# Tuning a minibinder against a PaiB family regulator

The target is a PaiB family negative transcriptional regulator from Microbacteriaceae, or possibly one domain of it: MWVNPLFESDALDGVGALIAANSLATIVAASPLRAAHLPLLLETGGDTAGPGHGTTAVLTGHVPRADPLAQAVLAGERLLCVFHGPRAYVSAGWYGGPGLPTYNFTVAHLSGRSELLGTDDLREHLVELIRTEESRKAPVDAGPWTIDATADARIDQLLPAVIGFRVVVDDARAKAKLGQNRTTEDRRSTIEHLAESPVAEHRAIATAMHASEAAPEPRKAGH

The starting binder is a 93-residue minibinder: MSRRYIYLYFRIFKSDGKYRLRITEILLDEDGNILRYRSRRIDKIKSKEEGLRIAEEVLEEYKEEYEILEIIEVSSSPRDLVFFVRLLRKKKR

Computed backbone of the complex, before any changes:
């Protein structure tokens, strides 16, 4: 089921978490068709309010000047930003009754017009990207790597080689296909099998399925 | 019984003659999975002291549900002042 997270605060939090854990987006421009794979950060709320009545959402990123996407950003084109979460094949052999195999997965699509960042905003984005990624890397051991004076100067040296941009999100769709229409028994069996997988991405789906266990059951069973 | 943590960053920096405050919240479970990510910026702050006051007010909002484990002033750049706050979800009654 596709959800519009711009109007549902819990759904927007889920999209934010998906983006933060999978920040390397597939980004598409249409005229002509071209794609890039670039990290994006989500910003919601704050002083930079956009149009509309839902929660304001903005993606920020940077692109190398040599990348084919750079011209789309310079032209202010509309971009589609795709964030892939984990995915796993689900065997029908894990069910207690009849069924067909499928893929469980999470994904978000965020789109809007692109706008250039000024130098100060581009620099802030680069710093925030590092800090966000460092927060994920080392929550328990050494603490985050810090930007010292040498690294600070190297960020300044990078600025001319990249173009900073934002996407003012005006259309968003998110989907989590996690077996919500299966019985509780079938979902729990699937979770157990995926949680034991040697593949980390399968275990991530088990975690996502477990977190969704409060979903209404049977939501569409027999109807 | 998954324990929940928040890593909360406040960054006070000067840009275009005005101070700005970046607030980034990362909610994690005990296995390090990100459950929520929020980042926002407050512009046109008059002074570093006002930025600190606003950051303290924001931090107070968390204390109802979370216990502060540590506050670290992280001076990581000649251009900004950064606080890292680690929060632990209080146990339910």

The site centers on a target helix with an acidic stretch (D120, D121, E124, E128) followed by R131, T132, S135 and R136. Around it lie the target's loop from A138 to I147, a helix bearing D13 and A20, and a strand bearing E43 and T44. The binder meets this surface mainly with its strands, and its S39 pairs backbone to backbone with target T44.

Every structure and binding outcome here is computed, and none is measured. Each mutant is made from, and compared with, the working design, meaning the best one so far.

## 1. R22Q and I42Y

What happens with R22Q in binder strand 2 and I42Y in strand 3? The pair is computed to be strongly unfavorable and is dropped. Binder R22 forms salt bridges with target E43 and E124, while I42 only grazes target D47. The mutant has no reliable predicted placement. Lost charge pairing is a plausible cause, though the tyrosine could also contribute.

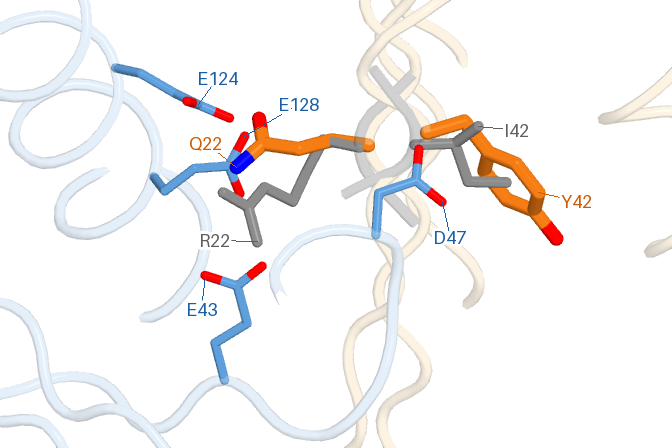
R22Q and I42Y are overlaid on the earlier pose, with old side chains gray, new ones orange, and target E43, D47, E124 and E128 blue. Dashes in these pictures mark polar contacts in a single prediction; the text counts only contacts that most of the models share.

## 2. F13N and R36S

How do the smaller polar side chains of F13N in strand 1 and R36S in strand 3 fare? The calculation strongly disfavors them. In the working design, F13 rests against target E124 and R36 against target D13. Shortening both may remove useful packing, but the mutant's position is too uncertain to show new contacts.

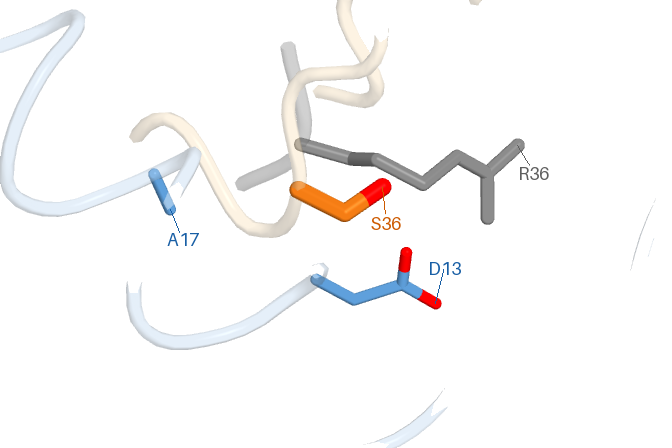
R36S is shown with target D13 and A17.

## 3. R40L and I42L

What do R40L and I42L do to strand 3? Together they are strongly disfavored by the calculation, which finds no dependable arrangement for the complex. Binder R40 only skims target residues E43 to G46, and I42 skims target D47. Such light contacts do not explain so large an effect.

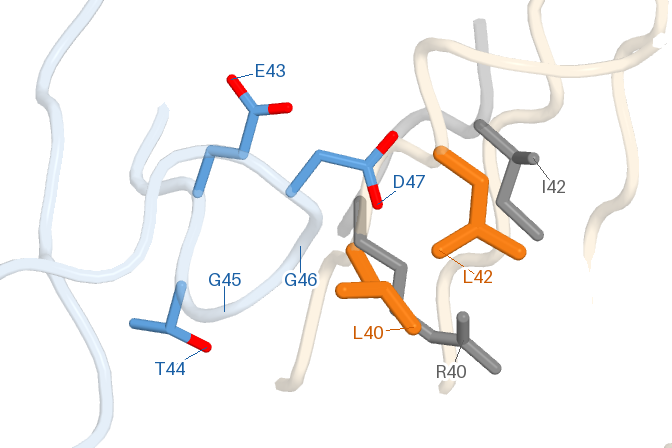
R40L and I42L appear beside target residues E43 to D47.

## 4. Y7K

What comes of trading a ring for a flexible, charged chain with Y7K in strand 1? The mutation is computed to be favorable and enters the working design. Binder Y7 lies against target P139 and hydrogen-bonds to its backbone, whereas K7 bonds to the backbone of target S135. Lysine's amine may suit the carbonyls near the helix end. Binder R20 also gains a salt bridge with target E124.

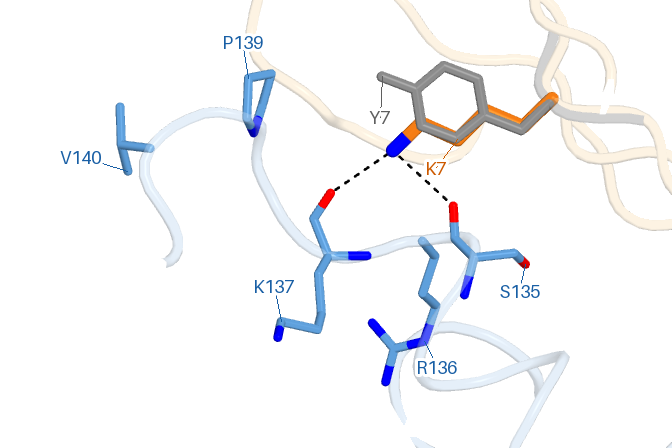
Y7K is shown with target S135, R136 and P139.

## 5. I26F and S75E

How does I26F in strand 2 do alongside the loop mutation S75E? The calculation favors the pair, and both are kept. Where I26 hardly reaches target S135, F26 lies against target T132 and R136, and binder Y37 gains contact with target L42. Binder E75 brushes target T146 and I147, where serine has no lasting contact. The ring plausibly fills space better, but the two effects cannot be separated.

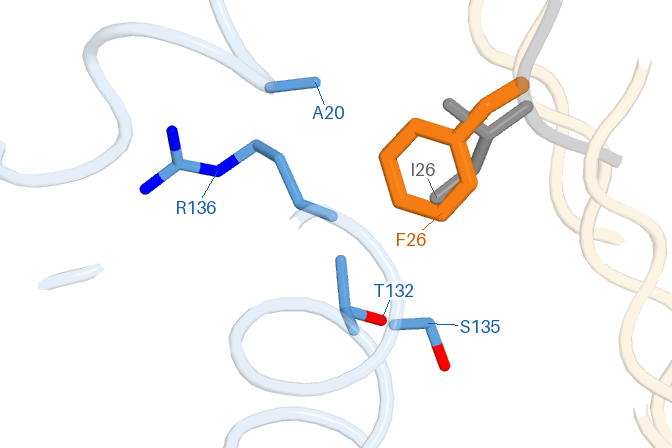
I26F is drawn among target A20, T132, S135 and R136.

## 6. F13E and R22Q

What if R22Q is paired with F13E in strand 1? This mutant is computed to be strongly unfavorable. Binder Q22 still touches target E128 but lacks arginine's salt bridges to target E43 and E124. Binder E13 keeps phenylalanine's contact with target E124, now setting acid against acid. Both mutations make the binder more negative opposite an acidic patch, which probably explains the penalty.

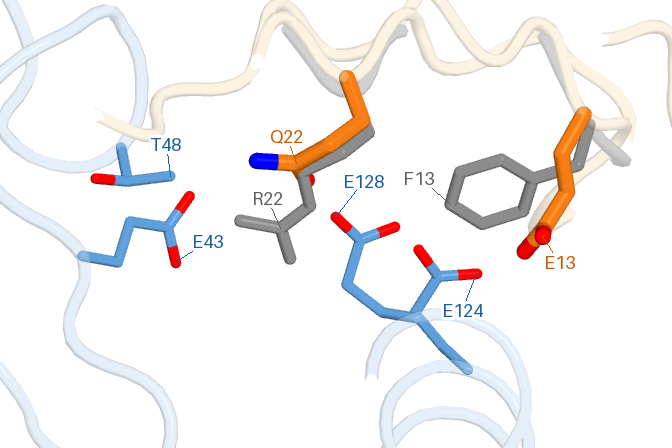
R22Q and F13E appear with target E43, E124 and E128.

## 7. F13L and I42V

What follows from the hydrophobic swaps F13L in strand 1 and I42V in strand 3? They are computed to be about neutral, so the working design stands. Binder L13 covers target E124 as phenylalanine does, and V42 gives up only a faint touch on target D47. Binder R11, R20 and R41 add contacts without net benefit. Position 13 apparently does not need an aromatic ring.

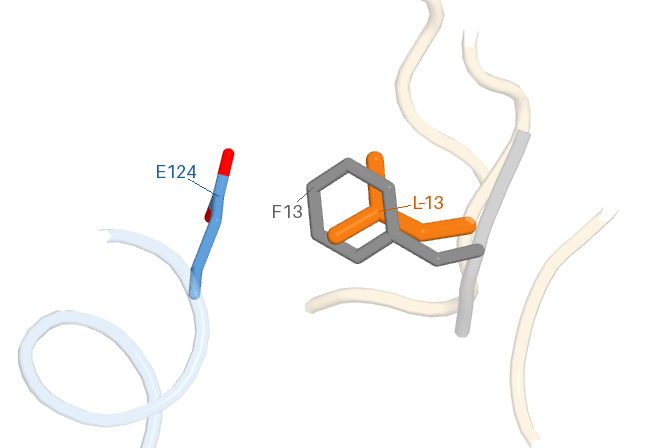
F13L is shown beside target E124.

## 8. F26Y and E75R

How does the design respond to F26Y in strand 2 with the loop charge reversal E75R? The combination is disfavored by the calculation. Unlike F26, which sits against target T132 and R136, Y26 merely skims target T132 and S135, and binder Y37 loses its packing on T132. Position 75 stays in light contact with target T146. The added hydroxyl may unseat the ring, although the arginine could share the blame.

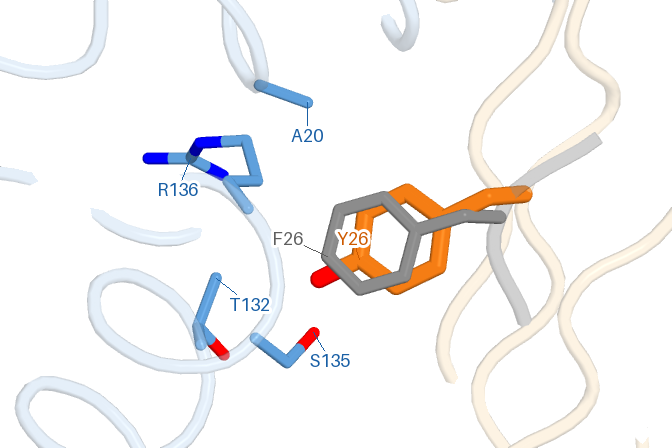
F26Y is drawn with target A20, T132, S135 and R136.

## 9. Y9R and E75S

What about Y9R in strand 1, with E75S restoring the loop's serine? The calculation strongly disfavors this mutant and cannot place it with confidence. In the working design, Y9 hydrogen-bonds to target E128 and leans on target R131, while E75 is peripheral. An arginine facing R131 might be repelled, but this mutant does not isolate that effect.

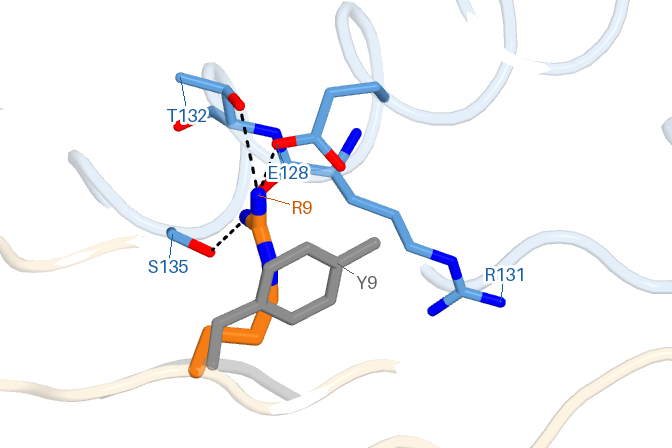
Y9R appears with target E128, R131, T132 and S135.

## 10. S15I and E70Y

Where do S15I in strand 1 and E70Y in strand 4 lead? They are computed to be favorable, and both carry forward. Binder S15 scarcely meets target D120, but I15 rests on D120 and D121. Binder E70 has no stable partner, whereas Y70 lies against target V140 and D141 and hydrogen-bonds to the V140 backbone. The larger side chains seem to extend the interface in separate places. Binder R41 also gains a salt bridge with target E43.

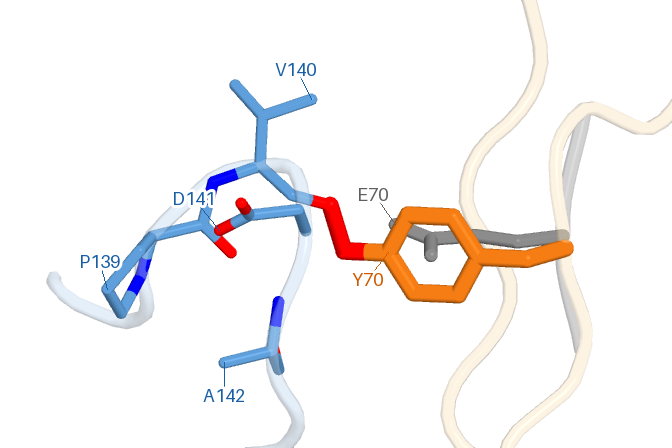
E70Y is shown with target residues P139 to A142.

## 11. R3K and D80E

What is the effect of the charge-preserving loop mutations R3K and D80E? The pair is favored by the calculation and joins the working design. Binder position 3 has no steady target contact either way. Binder D80 only brushes target V127, while E80 forms a salt bridge with target R131. Glutamate's longer reach is a reasonable explanation, though neither mutation is tested alone.

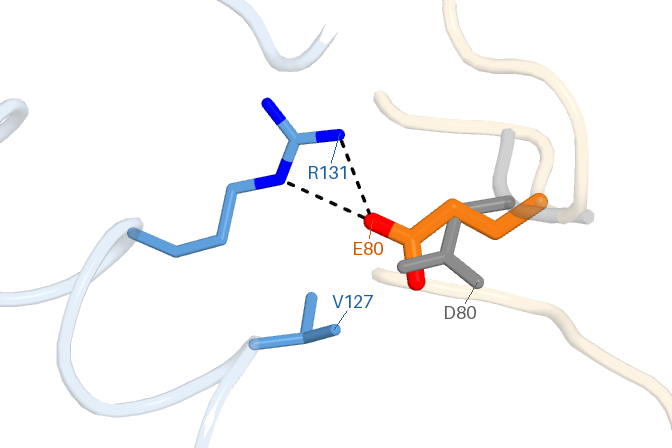
D80E is drawn with target V127 and R131.

## 12. L69I

How does moving a side-chain branch with L69I in strand 4 turn out? It is computed to be unfavorable. Neither residue makes lasting contact with the target, yet binder R86 loses its packing against target V140. Branching nearer the backbone may shift the binder's own packing and so affect the interface indirectly.

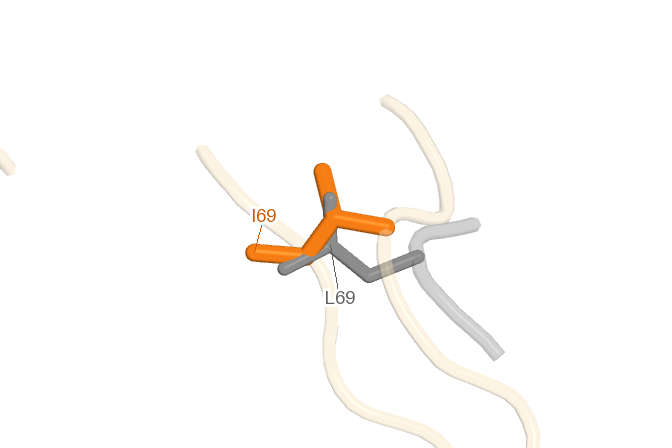
L69I is shown with no target residue near enough to draw.

## 13. F84Q

What does the polar replacement F84Q do in strand 5? The calculation disfavors it. Binder F84 rests on target P144, which Q84 hardly reaches. Binder K7 also loses hydrogen bonds to the backbone of target R136 and A138, and Y9 loses its bond to target E128. Aromatic rings pack well against proline, and a new contact from binder V74 to P144 apparently cannot compensate.

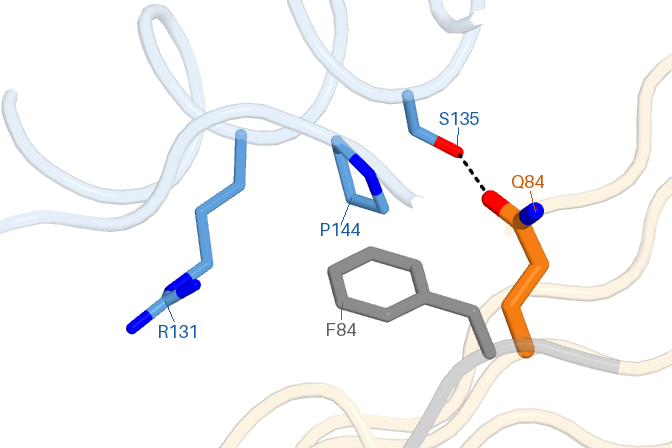
F84Q appears with target R131, S135 and P144.

## 14. I42L

What does I42L in strand 3 do on its own? It is computed to make little difference and is not kept. Binder L42 gains packing on target D47. Salt bridges to target D121 and E124 pass from binder R20 to R41, perhaps an even trade. This points toward R40L as the problem in mutant 3, although the working design has since changed.

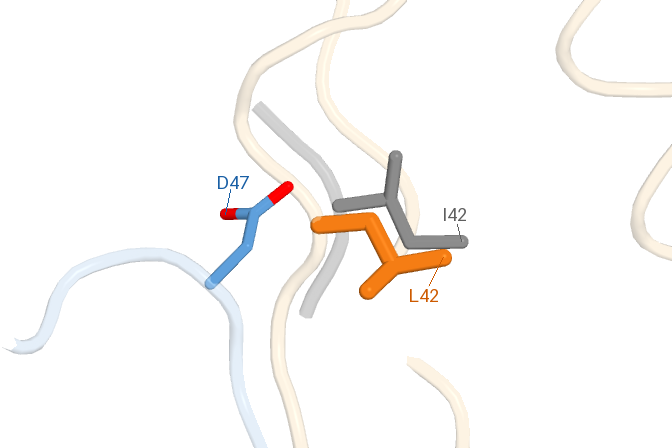
I42L is shown beside target D47.

## 15. L69I and S76L

What happens when L69I in strand 4 is joined by the loop mutation S76L? The pair is computed to be unfavorable. Binder position 69 still lacks a steady target contact, and L76, like serine, only grazes target I147. Elsewhere, binder R41 again takes over from R20, and I15 loses contact with target D121. Since L69I is disfavored alone, it may account for the result.

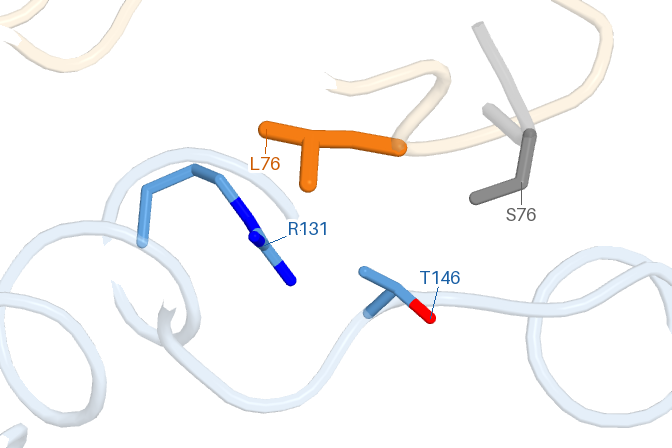
S76L appears with target R131 and T146, with the old binder overlaid on the new pose.

## 16. V74E and S76L

And what if S76L comes with V74E in strand 4? This mutant is disfavored by the calculation too. Binder L76 now settles against target I147, and E74 retains valine's contact with target T146. However, binder Y9 loses packing on target T132, as does I15 on target D121. The added loop contact may come at the expense of fit along the helix, with neither mutation singled out.

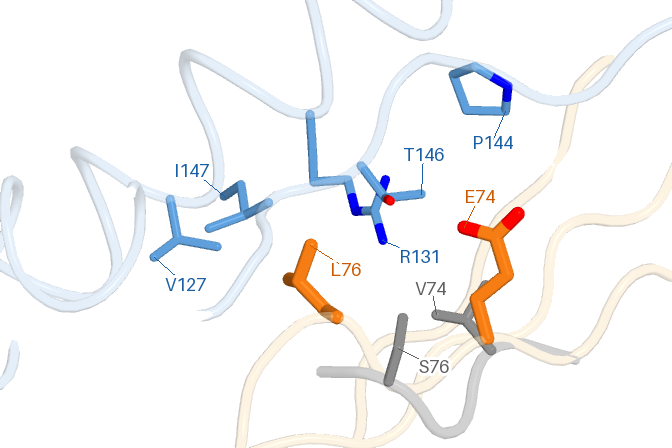
S76L and V74E appear with target P144, T146 and I147, with the old binder overlaid on the new pose.

## 17. R40E

How does the charge reversal R40E in strand 3 fare? It is computed to be unfavorable. Binder R40 lightly touches target E43 and T44, while E40 skims target T44, G46 and T48. Among other losses, binder R20 gives up its salt bridge to target E124. Taken with mutant 3, this suggests that positive charge suits the acidic surroundings even without close contact.

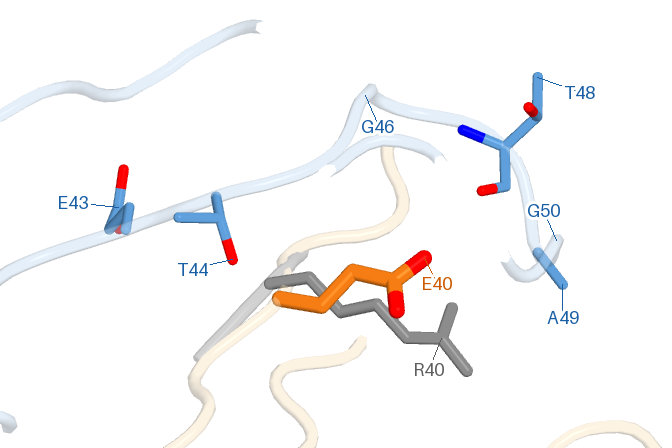
R40E is drawn with target E43, T44, G46 and T48.

## 18. Y9L

What results from removing both ring and hydroxyl with Y9L in strand 1? The calculation finds it roughly neutral, and tyrosine stays. Binder Y9 hydrogen-bonds to target E128 and T132 and packs along their helix, whereas L9 retains only the contact with target R131. Those bonds seem dispensable, perhaps offset by new packing of binder V74 on target P144 and binder F84 on target S135.

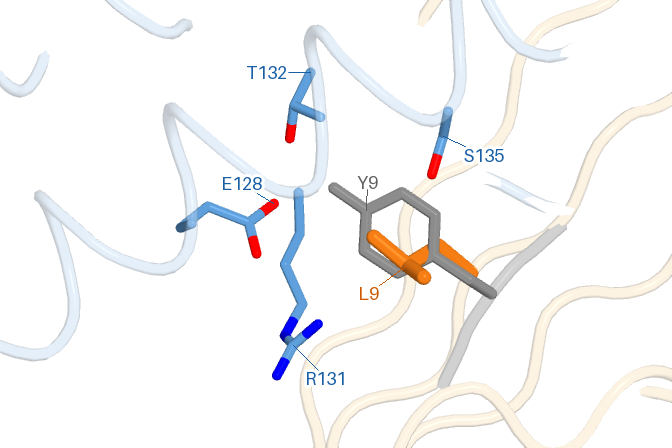
Y9L is shown with target E128, R131, T132 and S135.

## The resulting design and what the target asks for

The best design carries R3K, Y7K, S15I, I26F, E70Y, S75E and D80E, and is computed to be far more favorable than the start, with a confidently predicted interface: MSKRYIKLYFRIFKIDGKYRLRITEFLLDEDGNILRYRSRRIDKIKSKEEGLRIAEEVLEEYKEEYEILYIIEVESSPRELVFFVRLLRKKKR

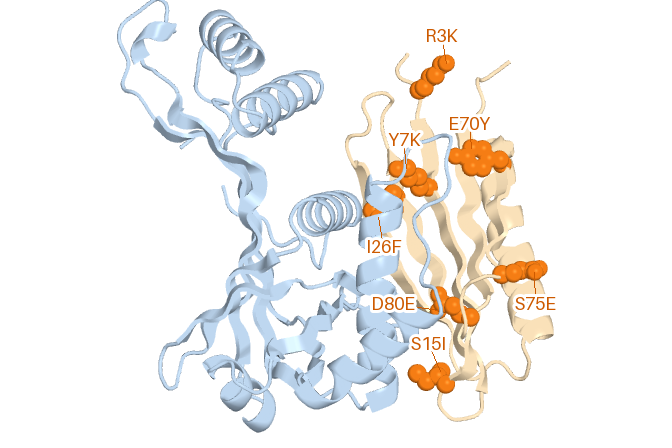
The whole complex shows the target in pale blue and the binder in pale orange, with side chains that differ from the start as orange spheres.

The predictions favor positive charge facing target E43, D121, E124 and E128, supplied by binder R11, R20, R22 and R41, with R40 nearby. They also favor lysine at binder position 7, which bonds to the target backbone at S135, R136 and A138. Further modelled salt bridges join binder E80 to target R131, binder R38 to target D13, and binder R79 to target D152 and D156.

Around these charges, the favored designs use large packing side chains: binder F26 on target T132 and R136, Y70 on target V140 and D141, F84 on target P144, and I15 on target D120 and D121. Support for binder I15, F26, Y70 and E80 comes only from paired mutations. Leucine appears to serve about as well as an aromatic ring at binder positions 9 and 13, and position 42 tolerates leucine or valine.

The predictions argue against an acid at binder position 40, glutamine at 84 and isoleucine at 69. With less certainty, because the mutations come in pairs, they also discourage removing R22, placing asparagine or glutamate at 13, putting arginine at 9, and adding a hydroxyl to F26.